Fitting a helical minibinder to a cupin domain

A histidine, presented on a strand with a tryptophan and acidic residues nearby, marked the binding site on this cupin domain protein from Actinomycetes. Its ring offered both a face for packing and nitrogens for hydrogen bonding. An 85-residue minibinder met the site mainly through its second and fourth helices.

Target sequence: MSHTRIVVSSSQSTTPSERATGTFTGEAWRDGILGRQDGMSVADVHFSPCARTNWHTHEGGQLLFIRSGEGYVGDQHGGSRVVAGDVVWTPPGVRHWHGAAADRCMLHTAVSLLGVEWSDPVSDAEYTQGIEGSTTP

Starting binder: MVTKEDFLKLVDEYKEKYGVYILIFYGIVKSFDKYSPKTVEALYKALVKFKEENKDVESEKEIGVAAKRLRKDLFDIIREEDLNR

A model of the two together, with the target as the first chain:
């Protein structure tokens, strides 16, 4: 029985941000909030305009809480615009990406469940298609 | 009031000390025309204040932590505008 206590991550972090590379296109910064706890991890990711993740899946799914700015999330069916205040659920095994709009930064908190499998970068063409096909009245 | 050029000039003053950590602030500059004058002024004041409060920060680790804190403050200001639209 090693799991017996509430864990608190301080808002007064003493660790620098990590530049997100290898699995992101463009400029993004990752701030770990909770390391993997019982198959769950929490991080904030700040995206510059046009920056986005590679395509990826989460074995247990992923919640995104859009904290600031404007961005997009995409899957095999196209993209969806997201703004501050929105919540995104990506079900287990769904191949997806997320990032900032072309002319806005975005910050989201990501709660990632179980393992992650990273795949290819989202090309400029795929990104543009996701943005242009995402908005429905 | 604060212009995009004023904002860029101030962000440029961070470049020497903060290096790559300030690249996301240029992302905010790209978005400049999306913010109200009140939000732009708040962002500018935050940059001015933080520069003075951290002028004695010297190690690479401390610089990275300071930049992280500033980035968080700037995005909180942006969030306030976004939630009040």
């Amino acid at each position: 029985m090693s799991h017996t206590r509430i864990v608190v991550s301080s808002s007064q972090s003493t660790t620098p941000s990590e530049r997100a590379t290898g699995t992101f296109t463009g400029e993004a910064w990752r701030d770990g909030i909770l390391g993997r706890q019982d198959g769950m991890s929490v991080a904030d990711v700040h995206f510059s305009p046009c920056a986005r993740t590679n395509w990826h899946t989460h074995e247990g799914g992923q919640l995104l809480f859009i904290r600031s700015g404007e961005g997009y999330v995409g899957d095999q069916h196209g993209g969806s615009r997201v703004v501050a205040g929105d919540v995104v659920w990506t079900p287990p095994g769904v191949r997806h990406w997320h990032g900032a709009a072309a002319d806005r930064c975005m910050l989201h908190t990501a709660v990632s469940l179980l393992g992650v499998e990273w795949s290819d970068p989202v090309s400029d063409a795929e990104y543009t298609q996701g943005i242009e096909g995402s908005t429905t009245p | 009031m604060v212009t995009k050029e004023d904002f860029l000039k101030l962000v440029d003053e961070y470049k020497e000390k903060y290096g790559v950590y300030i690249l996301i602030f240029y992302g905010i500059v790209k978005s400049f025309d999306k913010y109200s004058p009140k939000t732009v002024e708040a962002l500018y004041k935050a940059l001015v204040k933080f520069k003075e409060e951290n002028k004695d920060v010297e190690s690479e680790k401390e610089i990275g932590v300071a930049a992280k804190r500033l980035r968080k403050d700037l995005f909180d200001i942006i969030r306030e505008e976004d939630l009040n639209r």

All structures and changes in binding described here came from computation, not from measurement. Each design was made from, and compared with, the best one so far, called the baseline. Mutations always refer to the binder.

1. V29A shortened a helix 2 valine that had no steady contact with the target. Placed in the starting binder, it shifted predicted binding very favorably, and the design became the baseline. The alanine made no steady contact either, so the interface did not explain the gain. Alanine favors helices more than valine does, and may have helped the binder's own fold.

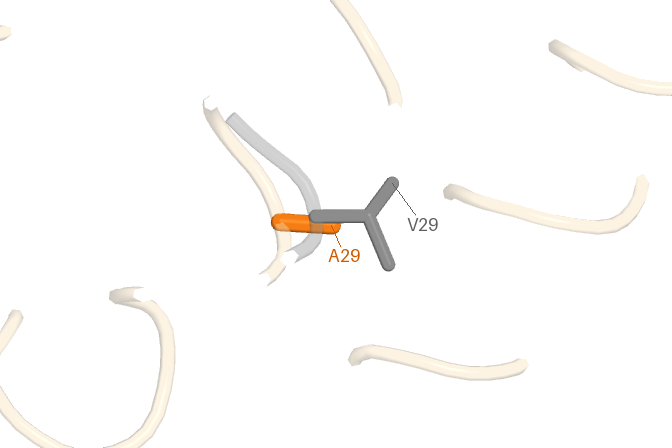
V29A, with no target residue close enough to draw; in all close-ups, old side chains are gray, new ones orange and target residues blue. In every panel, a dashed line is a polar contact in that particular model; the text counts only contacts that most of the models share.

2. S31E and F75V were made together. Binder S31 had hydrogen-bonded to the target's D103 backbone, while F75 had packed against target H46, S68, C105, M106 and L107. Carrying both, the binder was greatly impaired in predicted binding. The glutamate formed a salt bridge with target R104 and bonded to the C105 backbone, but the valine reached only L107. An underfilled pocket plausibly contributed, although neither mutation was tested alone.

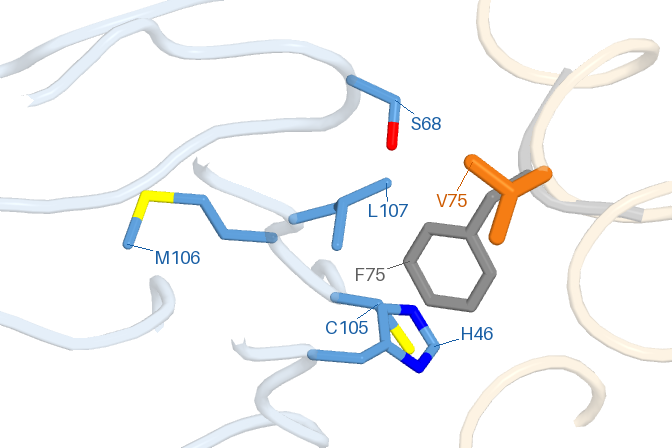
F75V with target H46, S68, C105, M106 and L107.

3. I78H replaced a helix 4 isoleucine that only grazed target S68, G69 and R104. Predicted engagement of the target waned sharply. The variant could not be placed with confidence, leaving no contacts to interpret. A polar ring may have fitted poorly in a space suited to an aliphatic side chain.

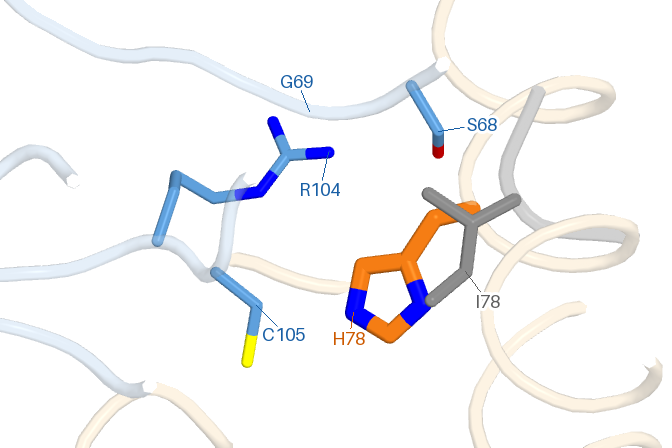
I78H with target S68, G69, R104 and C105.

4. I24A was paired with D82E. Binder I24 had packed on target W29 and H46, and D82 had bonded to the target's G69 backbone and formed a salt bridge with R104. When introduced, the pair severely impaired modelled binding. The alanine kept its backbone bond to target E27 and its contact with W29, but no longer reached H46. The longer glutamate merely rested on target G69, with both polar links gone. Either loss could have been responsible.

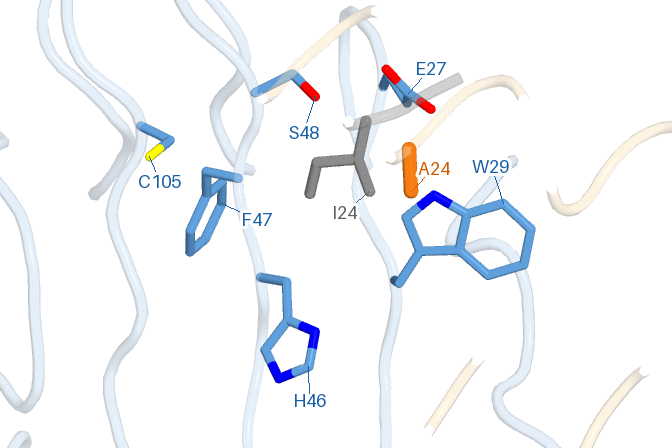
I24A with target E27, W29, H46 and S48.

5. L83H altered a leucine near the end of helix 4 that had packed on target A84. With it in place, predicted binding fell. The histidine found no steady partner, and far along the interface binder V65 lost its packing on target T15 and P16. A polar ring was probably a poor substitute for leucine beside a small nonpolar patch.

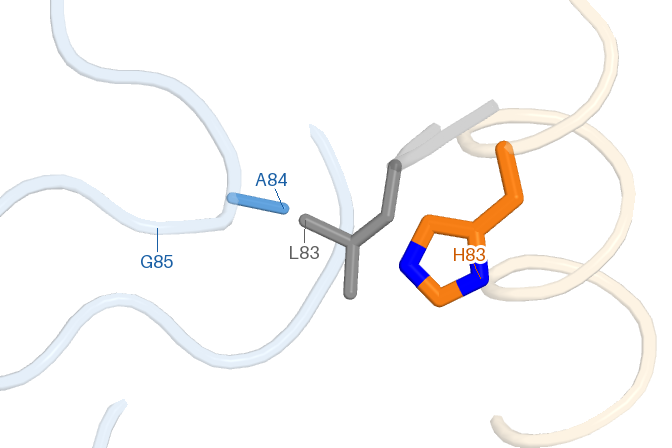
L83H with target A84 and G85.

6. R79H replaced a helix 4 arginine that had lain along target R67 and S68 and hydrogen-bonded to both, despite sharing the charge of R67. The mutation shifted computed binding unfavorably. Histidine retained only the bond to the target's R67 backbone, and binder L83 left target A84. The long arginine side chain apparently supplied packing worth more than any cost in repulsion.

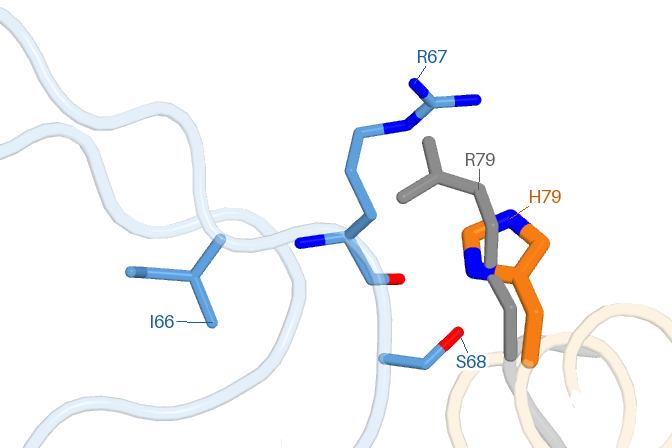
R79H with target I66, R67 and S68.

7. R79E and R85E reversed the charges of binder arginines lying near target R67 and R104, respectively. Relative to the baseline, this binder was much weaker in predicted binding. E79 did form a salt bridge with target R67, but the hydrogen bonds at that position disappeared, and E85 made no steady contact. The effects could not be separated, yet matching charges evidently did not suffice.

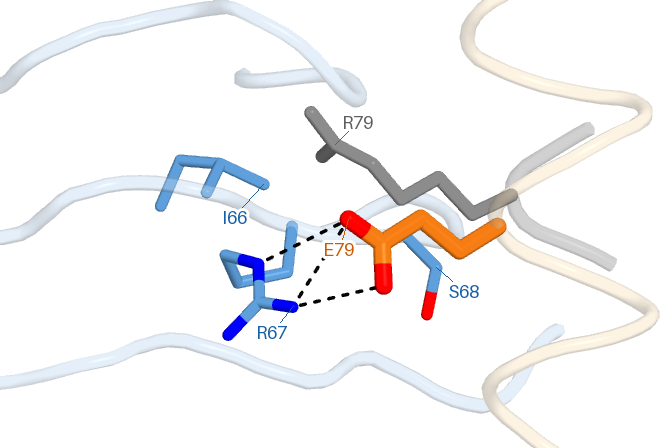
R79E with target I66, R67 and S68.

8. L23I accompanied F75R. Binder L23, in helix 2, had only skimmed target R19 and E27, whereas F75 had occupied the pocket lined by target H46, C105 and L107. Modelled engagement waned steeply, and no reliable pose emerged. Burying a charge in that largely nonpolar pocket was a likely cause, though a contribution from L23I could not be excluded.

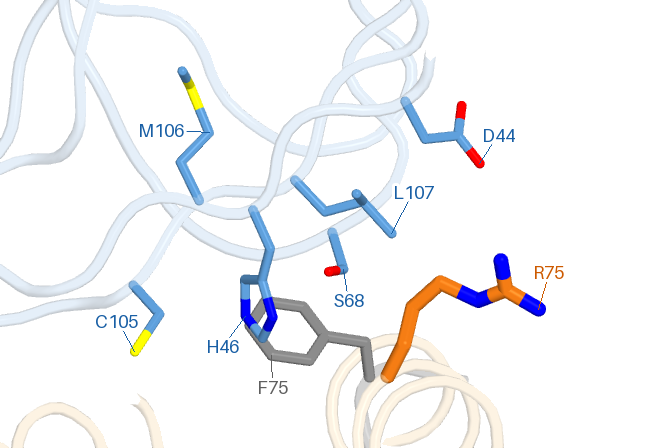
F75R with target H46, S68, C105, M106 and L107.

9. Y21I removed a helix 2 aromatic ring that had packed on target P16 and W29. Introduced into the baseline, it greatly impaired predicted binding. Isoleucine made no steady contact, and target H46 lost both its packing with binder I24 and its hydrogen bond with binder R71. Proline and tryptophan pair well with aromatic rings, and the tyrosine may also have held neighboring contacts in register.

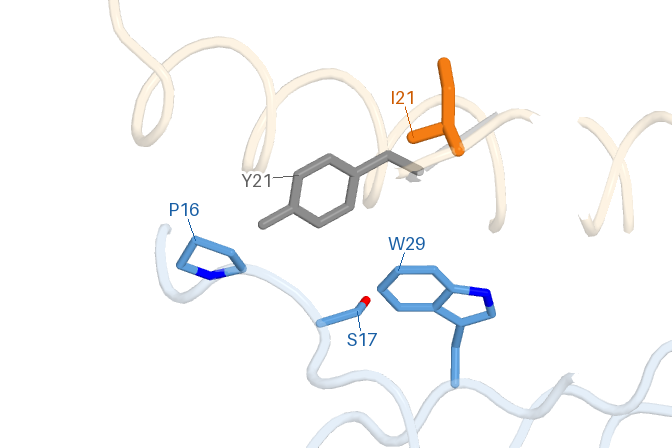
Y21I with target P16, S17 and W29.

10. I78V trimmed a methyl group from the isoleucine that lightly brushed target S68, G69 and R104. With valine in place, computed binding fell. It still grazed S68 and R104, so the contacts explained little. Together with the histidine result, this suggested a close fit to isoleucine's size and shape, perhaps partly within the binder itself.

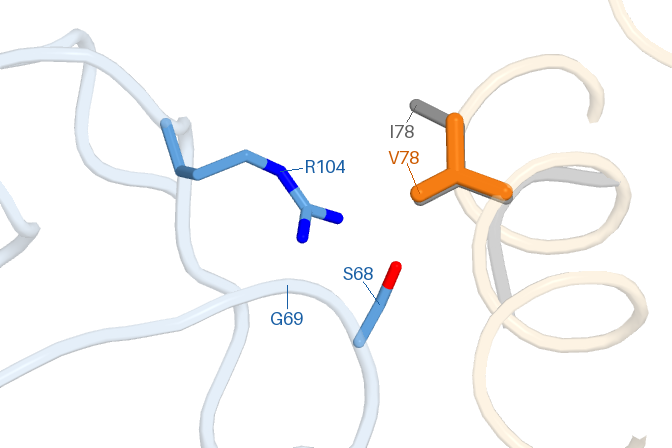
I78V with target S68, G69 and R104.

11. G27I added a branched side chain to a helix 2 glycine in faint contact with target P49 and C105. It shifted predicted binding very unfavorably, and the complex could not be modelled with confidence. Glycine probably let the helix approach the target closely, leaving no room for isoleucine.

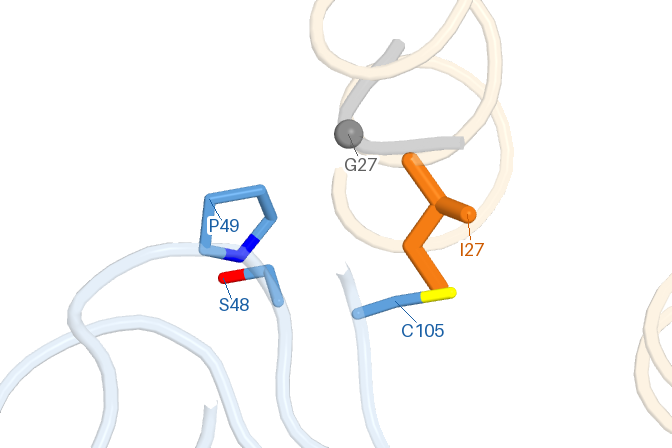
G27I with target S48, P49 and C105.

12. L83A cut back the leucine that rested on target A84. Carrying it, the binder was severely impaired in expected binding. Alanine had no steady contact, and binder R79 lost its bond to the target's R67 backbone. Since histidine had also fared poorly, the position seemed to need both bulk and nonpolar character.

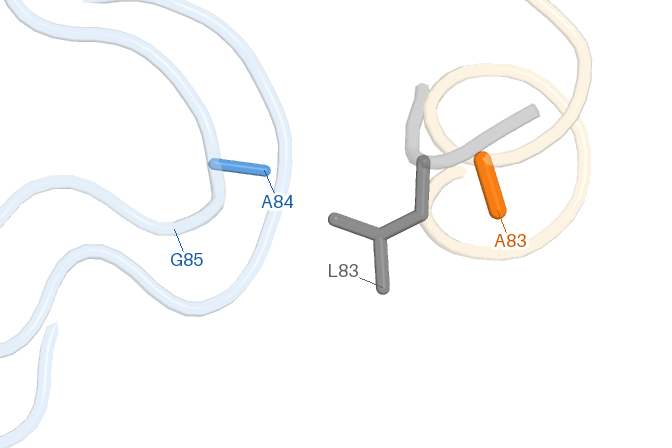
L83A with target A84 and G85.

13. K34Y was combined with I63K. Binder K34, in helix 2, had formed a salt bridge with target D103 and packed on R104, while I63, in helix 4, had no steady target contact. Predicted engagement intensified, and this design became the baseline. The tyrosine packed on target R104, the salt bridge was gone, and K63 stayed clear of the target. An aromatic ring may suit an arginine neighbor better than another positive charge does, but the gain could be credited only to the pair.

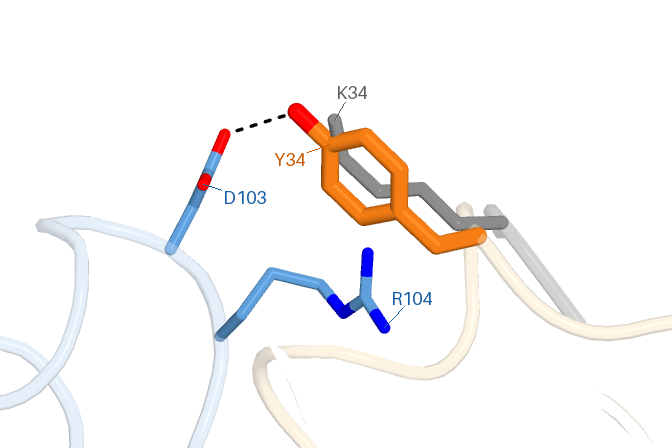
K34Y with target D103 and R104.

14. R85I replaced the binder's final residue, a loop arginine close to the like charge of target R104. The mutation had essentially no effect on predicted binding and was not kept. Isoleucine made no steady contact. Repulsion at this probably mobile chain end seemed to cost little.

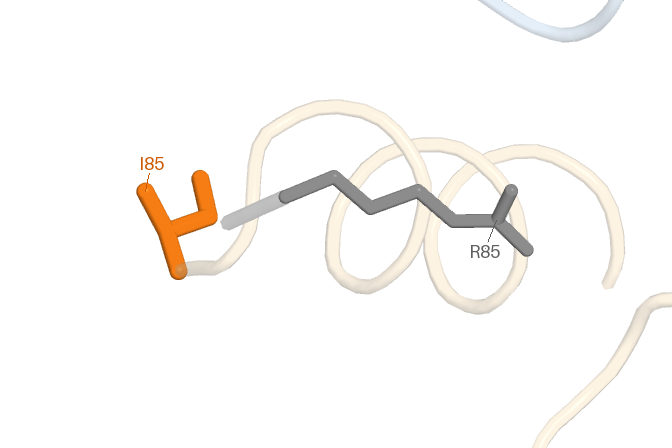
R85I, with the old binder laid onto the new pose and no target residue close enough to draw.

15. G64W and R71H both lay in helix 4. Binder G64 had scarcely touched target P16, while R71 had hydrogen-bonded to target S17 and H46 and formed a salt bridge with D31. With both in place, computed binding fell steeply, and no dependable pose was found. Tryptophan may have crowded the target's loop, or histidine may have been too short to sustain the arginine's polar network.

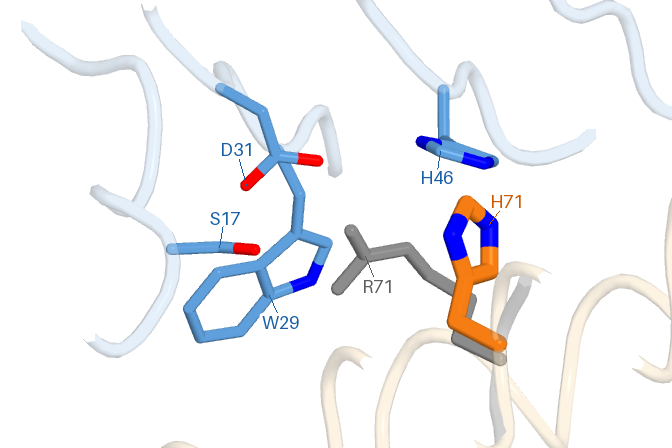
R71H laid onto the earlier design's pose, with target S17, W29, D31 and H46.

16. V20K lengthened a helix 2 residue at the fringe of target E27 and W29. It left predicted binding about where it was, and the baseline stood. The lysine packed on target W29, while hydrogen bonds elsewhere were both gained and lost. This edge position appeared able to accept a long, charged side chain without benefiting from it.

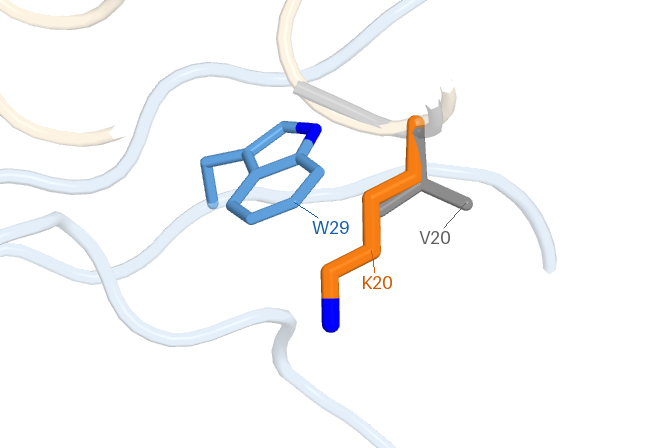
V20K with target W29.

17. L83I exchanged the leucine on target A84 for its isomer. The resulting binder was practically unchanged in modelled binding, and leucine was retained. Isoleucine only brushed A84, yet was tolerated where histidine and alanine had not been. Aliphatic bulk therefore seemed to matter more than that particular contact.

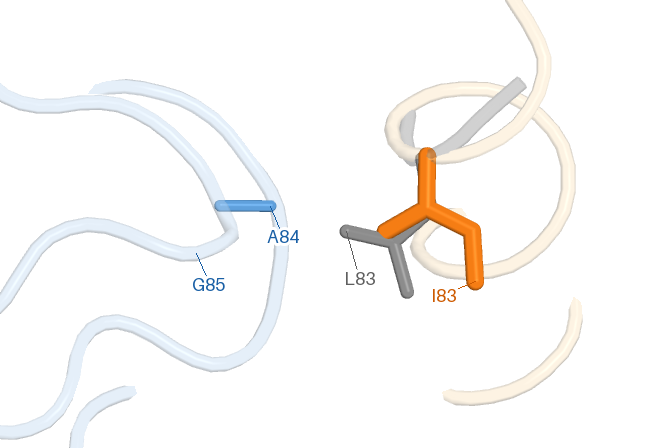
L83I with target A84 and G85.

18. F75W enlarged the ring that packed on target H46, C105 and L107 and whose residue made a backbone hydrogen bond with S68. Predicted engagement waned sharply. Tryptophan hydrogen-bonded to target H46 and packed on S68, C105, M106 and L107, but the backbone bond was lost. These ample contacts did not account for so large a decline. The pocket may have been sized for phenylalanine, an idea consistent with the valine and arginine designs.

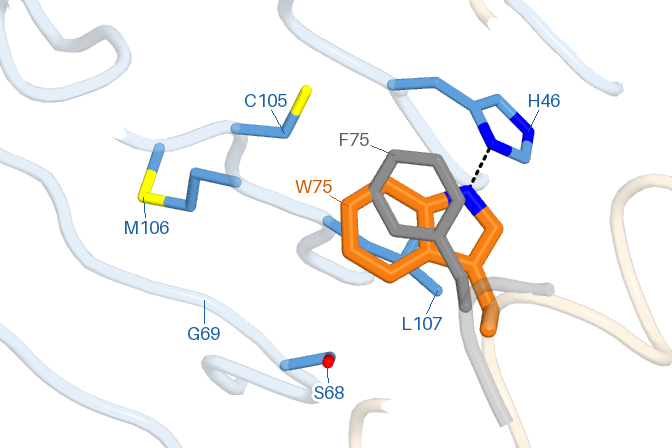
F75W with target H46, S68, C105, M106 and L107.

19. K72Y replaced a helix 4 lysine that barely reached target D31 and H46. When introduced, it improved predicted binding, and the design became the baseline. The tyrosine packed on target D44 and H46 and hydrogen-bonded to D44. Its rigid ring and hydroxyl probably matched the adjoining histidine and carboxylate better than a flexible lysine had.

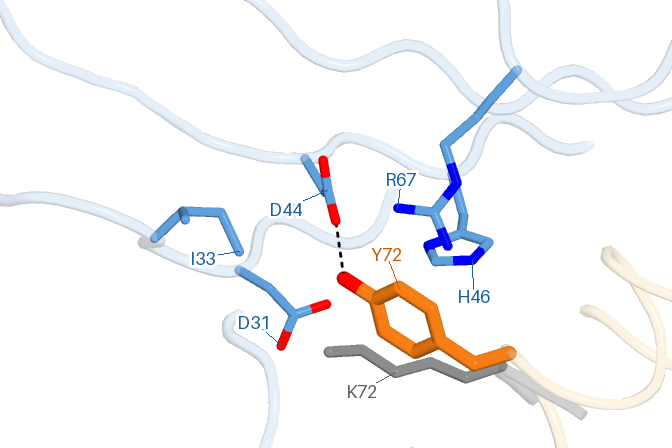
K72Y with target D31, D44 and H46.

The best design overall carried V29A, K34Y, I63K and K72Y. Its predicted binding was far better than that of the starting binder, and its interface was modelled with confidence.

Final binder: MVTKEDFLKLVDEYKEKYGVYILIFYGIAKSFDYYSPKTVEALYKALVKFKEENKDVESEKEKGVAAKRLRYDLFDIIREEDLNR

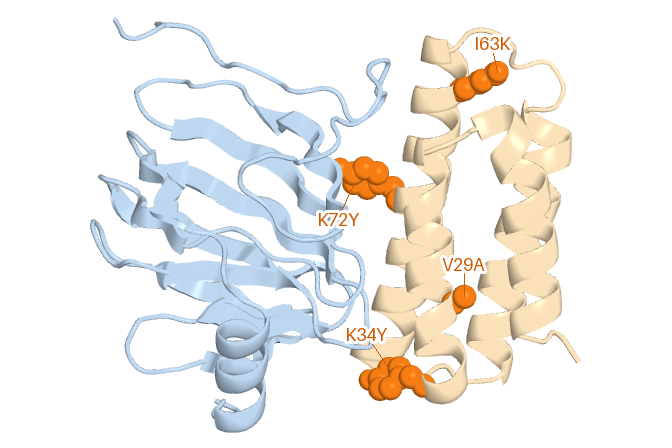
The final complex, with the target pale blue, the binder pale orange and side chains that differ from the start as orange spheres.

The predictions favored a binder that surrounded target H46, using phenylalanine at position 75 in the adjacent pocket and tyrosine at 72 reaching to target D44. Binder I24 and R71 completed this cluster, the latter also bonding to target S17 and D31, although both were changed only alongside other mutations. On one flank, the models preferred an aromatic residue at binder position 21 against target P16 and W29. On the other, they preferred isoleucine at 78, arginine at 79 along target R67 and S68, and leucine or isoleucine at 83 near target A84. Binder D82 and Y34 both engaged target R104, though their individual worth was not established.

Alanine was favored over valine at binder position 29, away from the interface, while positions 20 and 85 tolerated the substitutions tried. The predictions argued against bulk in place of binder G27, a larger ring at 75, and histidine or smaller side chains at 78 and 83. They also cautioned against giving up close packing or backbone hydrogen bonds in exchange for a new salt bridge.